# A nanobody against a MarR family regulator

A lone histidine sits among phenylalanines and acidic side chains at a mostly helical site on the target, a MarR family winged helix-turn-helix transcriptional regulator from Apilactobacillus kunkeei.

Target sequence: MHPTNLQNNLISMQISVIDFLTLFKDQEMFQKDIEHEFNIRRSTASTLLKRMEDKGLIRRAESNKDARQKQVILTDLAVQYEDDIQKFKVETQQQIHSFLSDEEYASLESSLDKIIKHMGD

Starting binder, a 118-residue nanobody: QVQLQESGGGLVQAGGSLRLSCAASGSTSSIYLMGWYRQAPGKEREFVAAITRGGIKKYADSVKGRFTISRDNAKNTVYLQMNSLKPEDTAVYYCAVSSSFVTRERYWGQGTQVTVSS

Backbone model:
């Protein structure tokens, strides 16, 4: 894997974890939930979460439901970070659509979906 | 481009059960969240239940304990088991799916009618 591609994958994974935790902010979420949800090994999840914690995107807290595990909780910084990313995605998609015909845009989406599907397998 | 096909709606007596199904086809590789919404006559569409690819579930308070969501990732199909149905559960039920990157980009089914008579 090219170093740039690995770095981009880790950033994309961090965004996906923020999105996941945002969707389920009304429940206690643990590292095991992230391991299972993203189908990654414990060591990979530990590294990912440590990096996010070092960036101030998450914190650990005691659980009311399971004293053996600590909750993974989004910080206010992560919430703002997610909002900024979503805004950027929408603006970028709109800009790309303004350059392309509807047919060209649909073709691009189809091609990208095929690439993602094959890479995910 | 995701196509959703719902089934399982119908007429049922209060206290009864129904099971809704929704199969996704097309560009399904990015589907992360699958779920159900409902819209009663004269009301806004409201959230019912959702389930992630990893099986983490979320329910509206009004259906907790009565409804169970599940999914079959191999078939890209989500299910809603509705037990102890009440007349206030009467609505058109819509299947919805979204990608892991853009929660606002959501695909909707055409809806299936559930009618609960007293």
């Amino acid at each position: 894997m090219h170093p740039t591609n690995l770095q981009n994958n880790l950033i994309s994974m961090q965004i996906s974890v923020i999105d996941f935790l945002t969707l389920f902010k009304d429940q206690e979420m643990f590292q095991k939930d992230i391991e299972h949800e993203f189908n990654i090994r414990r060591s990979t999840a530990s590294t990912l979460l440590k990096r996010m914690e070092d960036k101030g995107l998450i914190r650990r807290a005691e659980s009311n439901k399971d004293a053996r595990q600590k909750q993974v909780i989004l910080t206010d910084l992560a919430v703002q970070y997610e909002d900024d990313i979503q805004k950027f995605k929408v603006e970028t998609q709109q800009q790309i659509h303004s350059f392309l015909s509807d047919e060209e845009y649909a073709s691009l989406e189809s091609s990208l979906d095929k690439i993602i599907k094959h890479m995910g397998d | 481009q995701v196509q959703l096909q719902e089934s399982g709606g119908g007429l049922v007596q209060a206290g009864g059960s129904l099971r809704l199904s929704c199969a996704a086809s097309g560009s399904t590789s990015s589907i992360y969240l699958m779920g159900w919404y409902r819209q009663a006559p004269g009301k806004e569409r409201e959230f019912v239940a959702a389930i992630t690819r990893g099986g983490i579930k979320k329910y509206a308070d009004s259906v907790k304990g009565r409804f169970t969501i599940s999914r079959d990732n191999a078939k890209n199909t989500v299910y809603l088991q509705m037990n102890s149905l009440k007349p206030e559960d009467t609505a058109v039920y819509y299947c919805a799916v979204s990608s892991s990157f853009v929660t606002r980009e959501r695909y909707w089914g055409q809806g299936t009618q559930v009618t609960v008579s007293s």

All structures were modelled, and every statement about binding is a prediction drawn from them, not a measurement. Residues are numbered sequentially along each chain, not by an antibody scheme. Each variant was built on the best design so far and compared with it.

## Across the three CDR loops

The predicted interface for S99->N, in the binder's CDR3, was about as good as that of the starting design. Neither model settled on a reliable pose, so no contacts could be assigned to either small polar side chain.

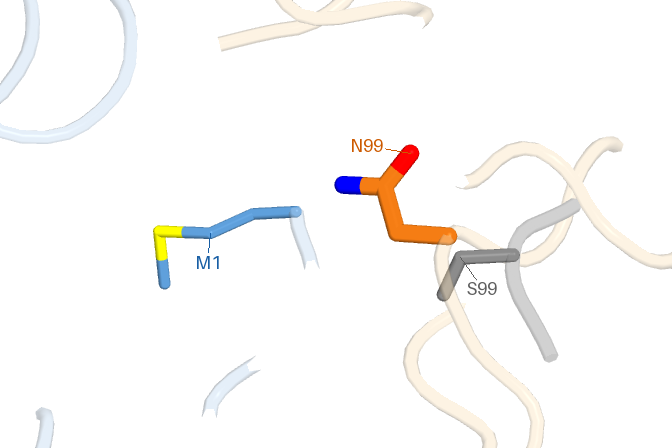
S99->N is shown with target M1, with the old side chain in gray, the new one in orange and target residues in blue. The close-ups each come from a single predicted structure, whose polar contacts are dashed; some don't hold up in repeat predictions, and the text doesn't count them.

With S30->E in CDR1, predicted binding stayed level. The change added a negative charge, but the binder's placement remained uncertain.

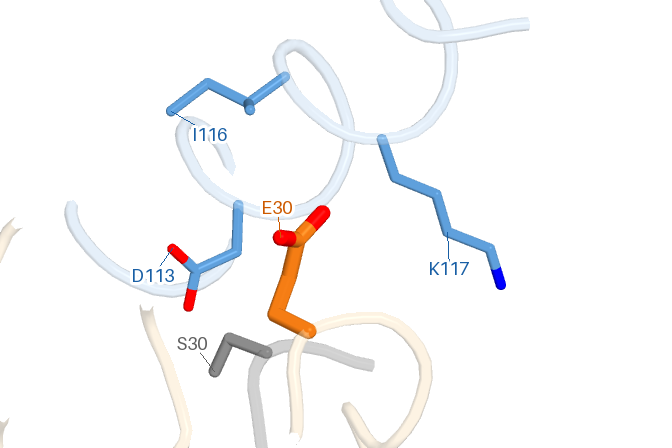
S30->E is shown with target D113, I116 and K117.

The binder bearing K57->I in CDR2 was predicted to hold the target less well. A branched hydrocarbon replaced a flexible, charged side chain, but without a dependable pose the loss could not be traced to a contact.

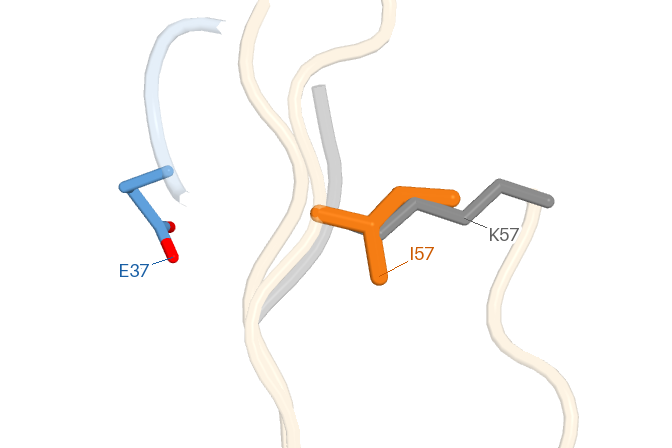
K57->I is shown with target E37, the old binder laid onto the new pose.

Computed binding after S29->A in CDR1 was about the same. Removing the hydroxyl left the pose unresolved.

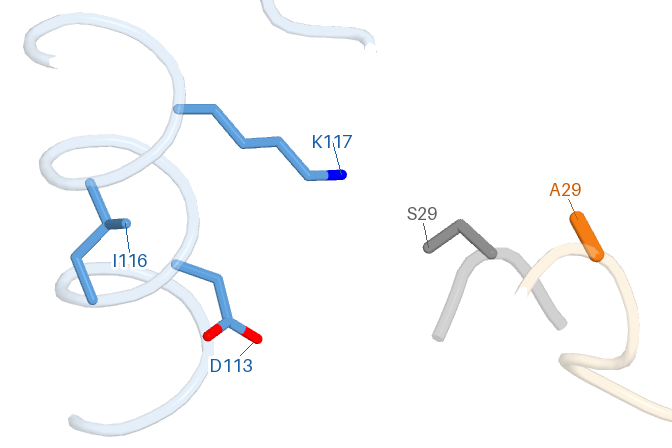
S29->A is shown with target D113, I116 and K117.

The modelled interface for L33->F, also in CDR1, was worse. The side chain became larger and aromatic, but neither model was certain enough to show why that hurt. None of the changes up to this point was kept.

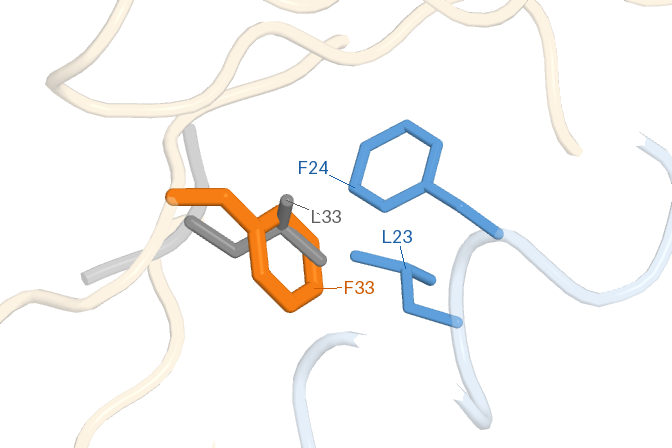
L33->F is shown with target L23 and F24.

## CDR2 and CDR1 beside the target's phenylalanines

With I56->F in CDR2, predicted binding rose sharply. The isoleucine design had lacked a reliable pose, whereas F56 nestled against target F20, F24, M29, D33, H36 and E37. A flat ring probably suited this patch because it could meet the aromatic residues and methionine while also covering the carbon portions of their polar neighbours. This variant became the best design so far.

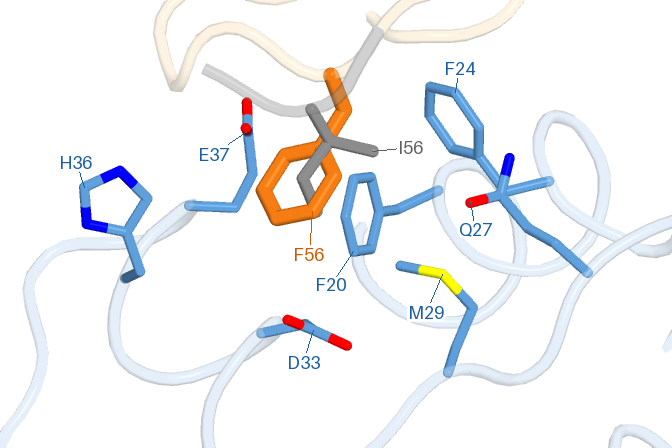
I56->F is shown with target F20, F24, Q27, M29, D33, H36 and E37.

The binder bearing F56->W was expected to bind less well. Tryptophan kept target F20, F24, M29 and D33 and reached Q27, but gave up H36 and E37. Binder T52 also lost its packing against target F20, and the backbone of binder G54 lost its hydrogen bond to H36. The larger ring seemed to unseat the surrounding loop, and F56 was retained.

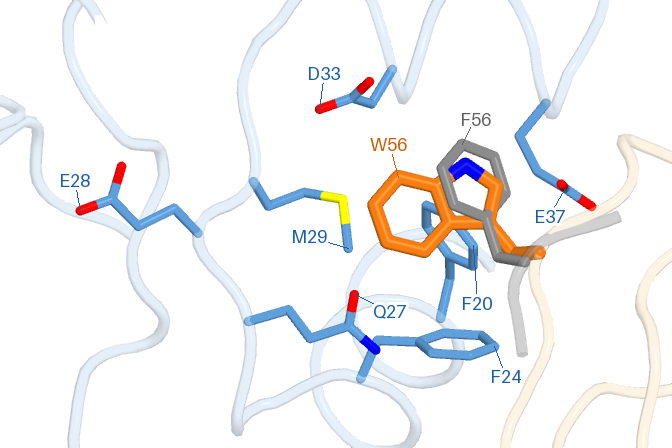
F56->W is shown with target F20, F24, Q27, E28, M29, D33 and E37.

Predicted binding after L33->I in CDR1 was weaker. Leucine had rested against target L23, which isoleucine only grazed. The two side chains are equal in size, so branching closer to the backbone probably spoiled the fit. L33 stayed.

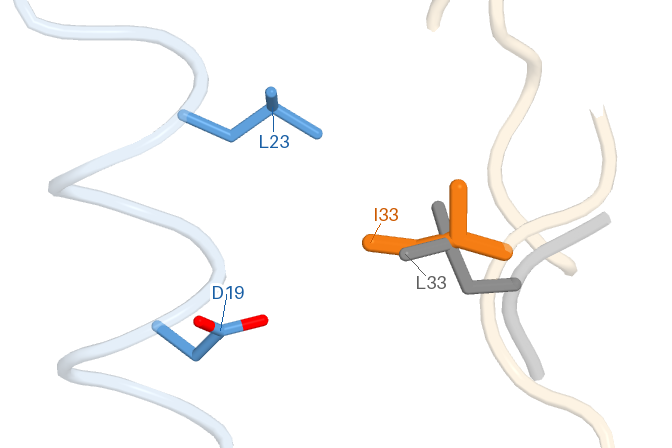
L33->I is shown with target D19 and L23.

## CDR3 and the acidic margin

The computed interface for R53->K in CDR2 together with E105->Y in CDR3 was about equal to that of the best design so far. Both basic residues at binder position 53 merely brushed target E37, and neither residue at 105 made a lasting contact. The salt bridge from binder R104 to target E82 disappeared without an evident net cost. The pair was not kept.

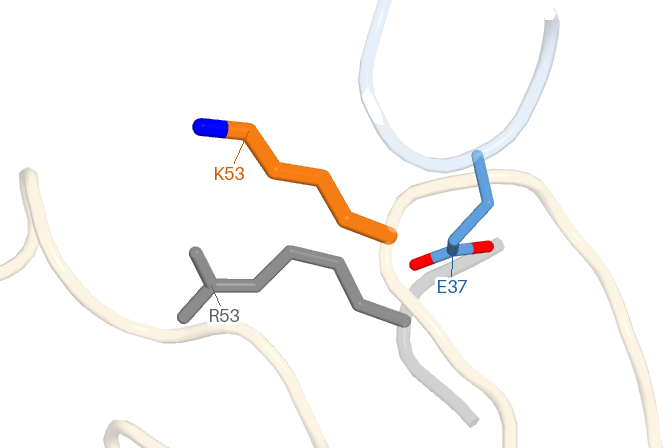
R53->K is shown with target E37.

With R104->S in CDR3, modelled binding held steady. Serine gave up the salt bridge to target E82 and only skimmed Q86, while binder T52 lost its packing on target F20. The bridge may have been worth little because water competes well for exposed charges. R104 remained.

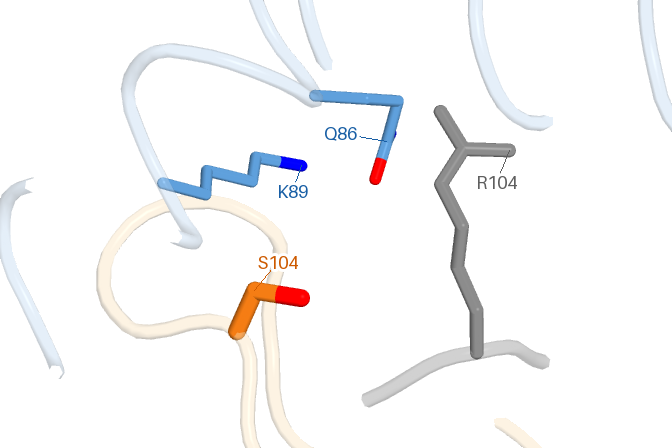
R104->S is shown with target Q86 and K89, the old binder laid onto the new pose.

The binder bearing both S99->N and V102->S in CDR3 was predicted to grip the target better. Position 99 made no lasting contact before or after. V102 had lightly touched target Q86, whereas S102 lightly touched D19, and the pose shifted. A small polar residue may have suited that acidic neighbourhood, but such faint contacts did not explain the gain. S99->N had been tried alone only before the pose was defined, so neither change could take the credit. Both were carried forward in the new best design so far.

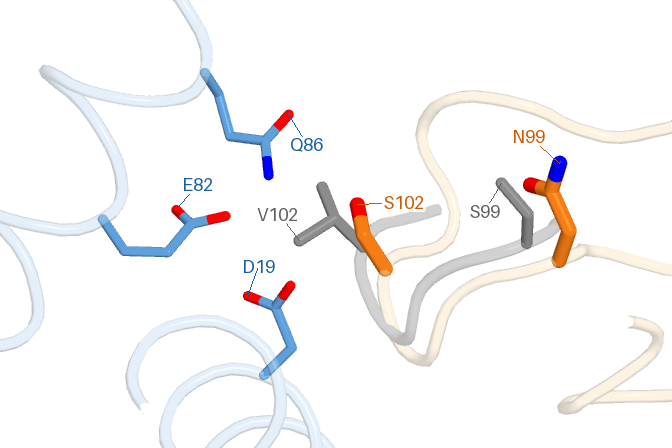
V102->S and S99->N are shown with target D19, E82 and Q86.

## Around target L23, E37 and D19

Computed binding after S29->G and L33->F, both in CDR1, was much weaker. Glycine lost the serine's faint contact with target K117, while F33 lay against target L23 as leucine had. In CDR3, binder F101 lost its packing on target E37. Extra bulk at 33 would fit the earlier setback with L33->F, but a more flexible loop at 29 could also have contributed. The pair was dropped.

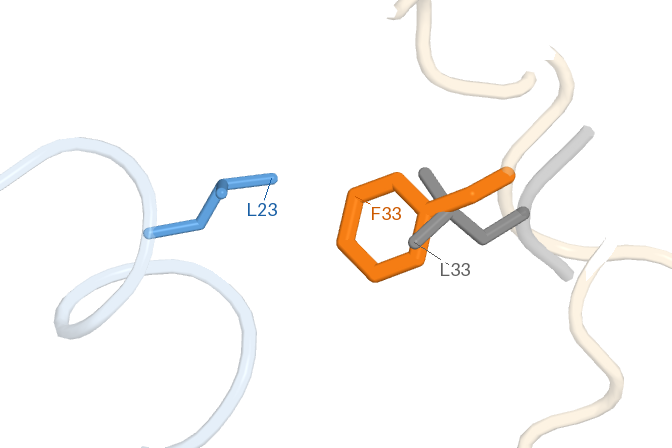
L33->F is shown with target L23.

The predicted interface for T52->E in CDR2 was far worse. Threonine had fitted against target F24 and E37 and formed a hydrogen bond to E37. With glutamate, the model no longer found a reliable pose. A longer, negative side chain was probably both crowded and repelled by the target's carboxylate, and T52 was kept.

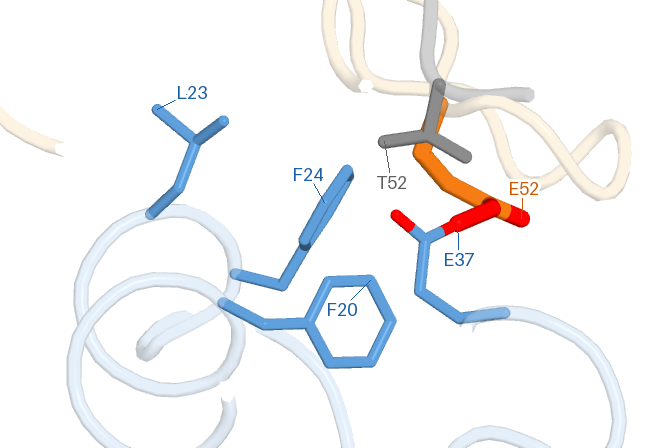
T52->E is shown with target F20, L23, F24 and E37.

With S102->N in CDR3, predicted binding stayed level. Asparagine made fuller contact with target D19 than serine had, but that brought no clear benefit. The position appeared to accept either small polar residue, and S102 remained.

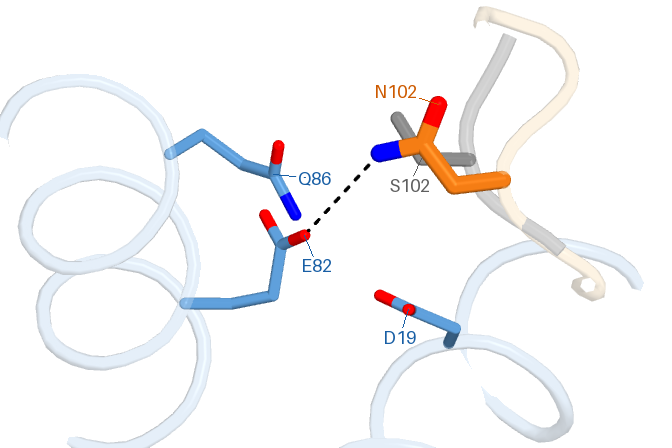
S102->N is shown with target D19, E82 and Q86.

## From the aromatic patch to target E82

The binder bearing L33->F in CDR1 and F56->L in CDR2 was predicted to bind far less well. F33 still met target L23. L56 kept target F20, F24 and M29 but lost D33, H36 and E37. The pose shifted, and the backbone of binder G54 lost its hydrogen bonds to H36 and E37. Binder K58 gained packing against target F24 and a salt bridge to D26, which evidently did not compensate. Leucine may have been too small to span the patch, although its effect could not be separated from that of F33. Neither change was kept.

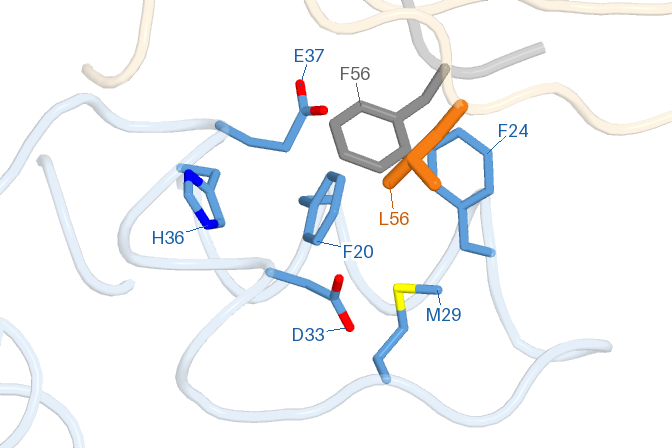
F56->L is shown with target F20, F24, M29, D33, H36 and E37.

Modelled binding after R104->K in CDR3 was about the same. Arginine had formed salt bridges with target E82 and D83 and leaned on Q86, whereas lysine only grazed Q86. As with serine, losing the charge pairing seemed to cost little. R104 stayed.

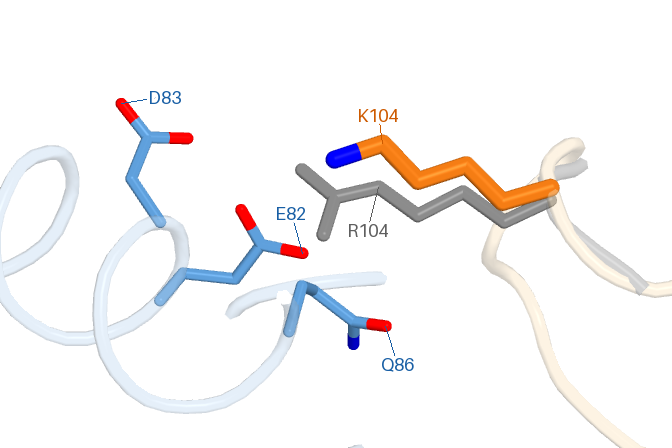
R104->K is shown with target E82, D83 and Q86.

## The assembled interface

The best design overall carried I56->F, S99->N and V102->S. Its predicted binding was far better than that of the starting design, and its interface was modelled with moderate confidence.

Final sequence: QVQLQESGGGLVQAGGSLRLSCAASGSTSSIYLMGWYRQAPGKEREFVAAITRGGFKKYADSVKGRFTISRDNAKNTVYLQMNSLKPEDTAVYYCAVSNSFSTRERYWGQGTQVTVSS

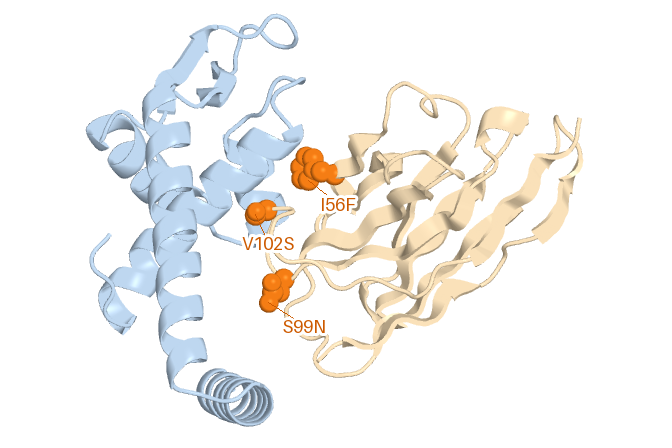
The whole final complex is shown with the target in pale blue, the binder in pale orange and the side chains changed from the start as orange spheres.

The predictions favored an interface centred on CDR2, with phenylalanine at binder position 56 spanning target F20, F24 and M29 on through D33, H36 and E37. Beside it, they favored a small, uncharged hydrogen-bonding threonine at 52, and a loop seated so that the G54 backbone could bond to H36 and E37. Leucine was preferred at 33, against target L23.

Binder K58 also lay against L23 and bonded to its backbone, while binder F101 covered target S16, D19, F20, E37 and F38. Neither was varied, so their importance was inferred from contacts alone. Serine and asparagine served about equally at 102, and the salt bridges from 104 appeared dispensable.

The predictions argued against tryptophan or isoleucine at 56, glutamate at 52 beside target E37, and isoleucine at 33. With less certainty, they also disfavored phenylalanine at 33, leucine at 56 and isoleucine at 57.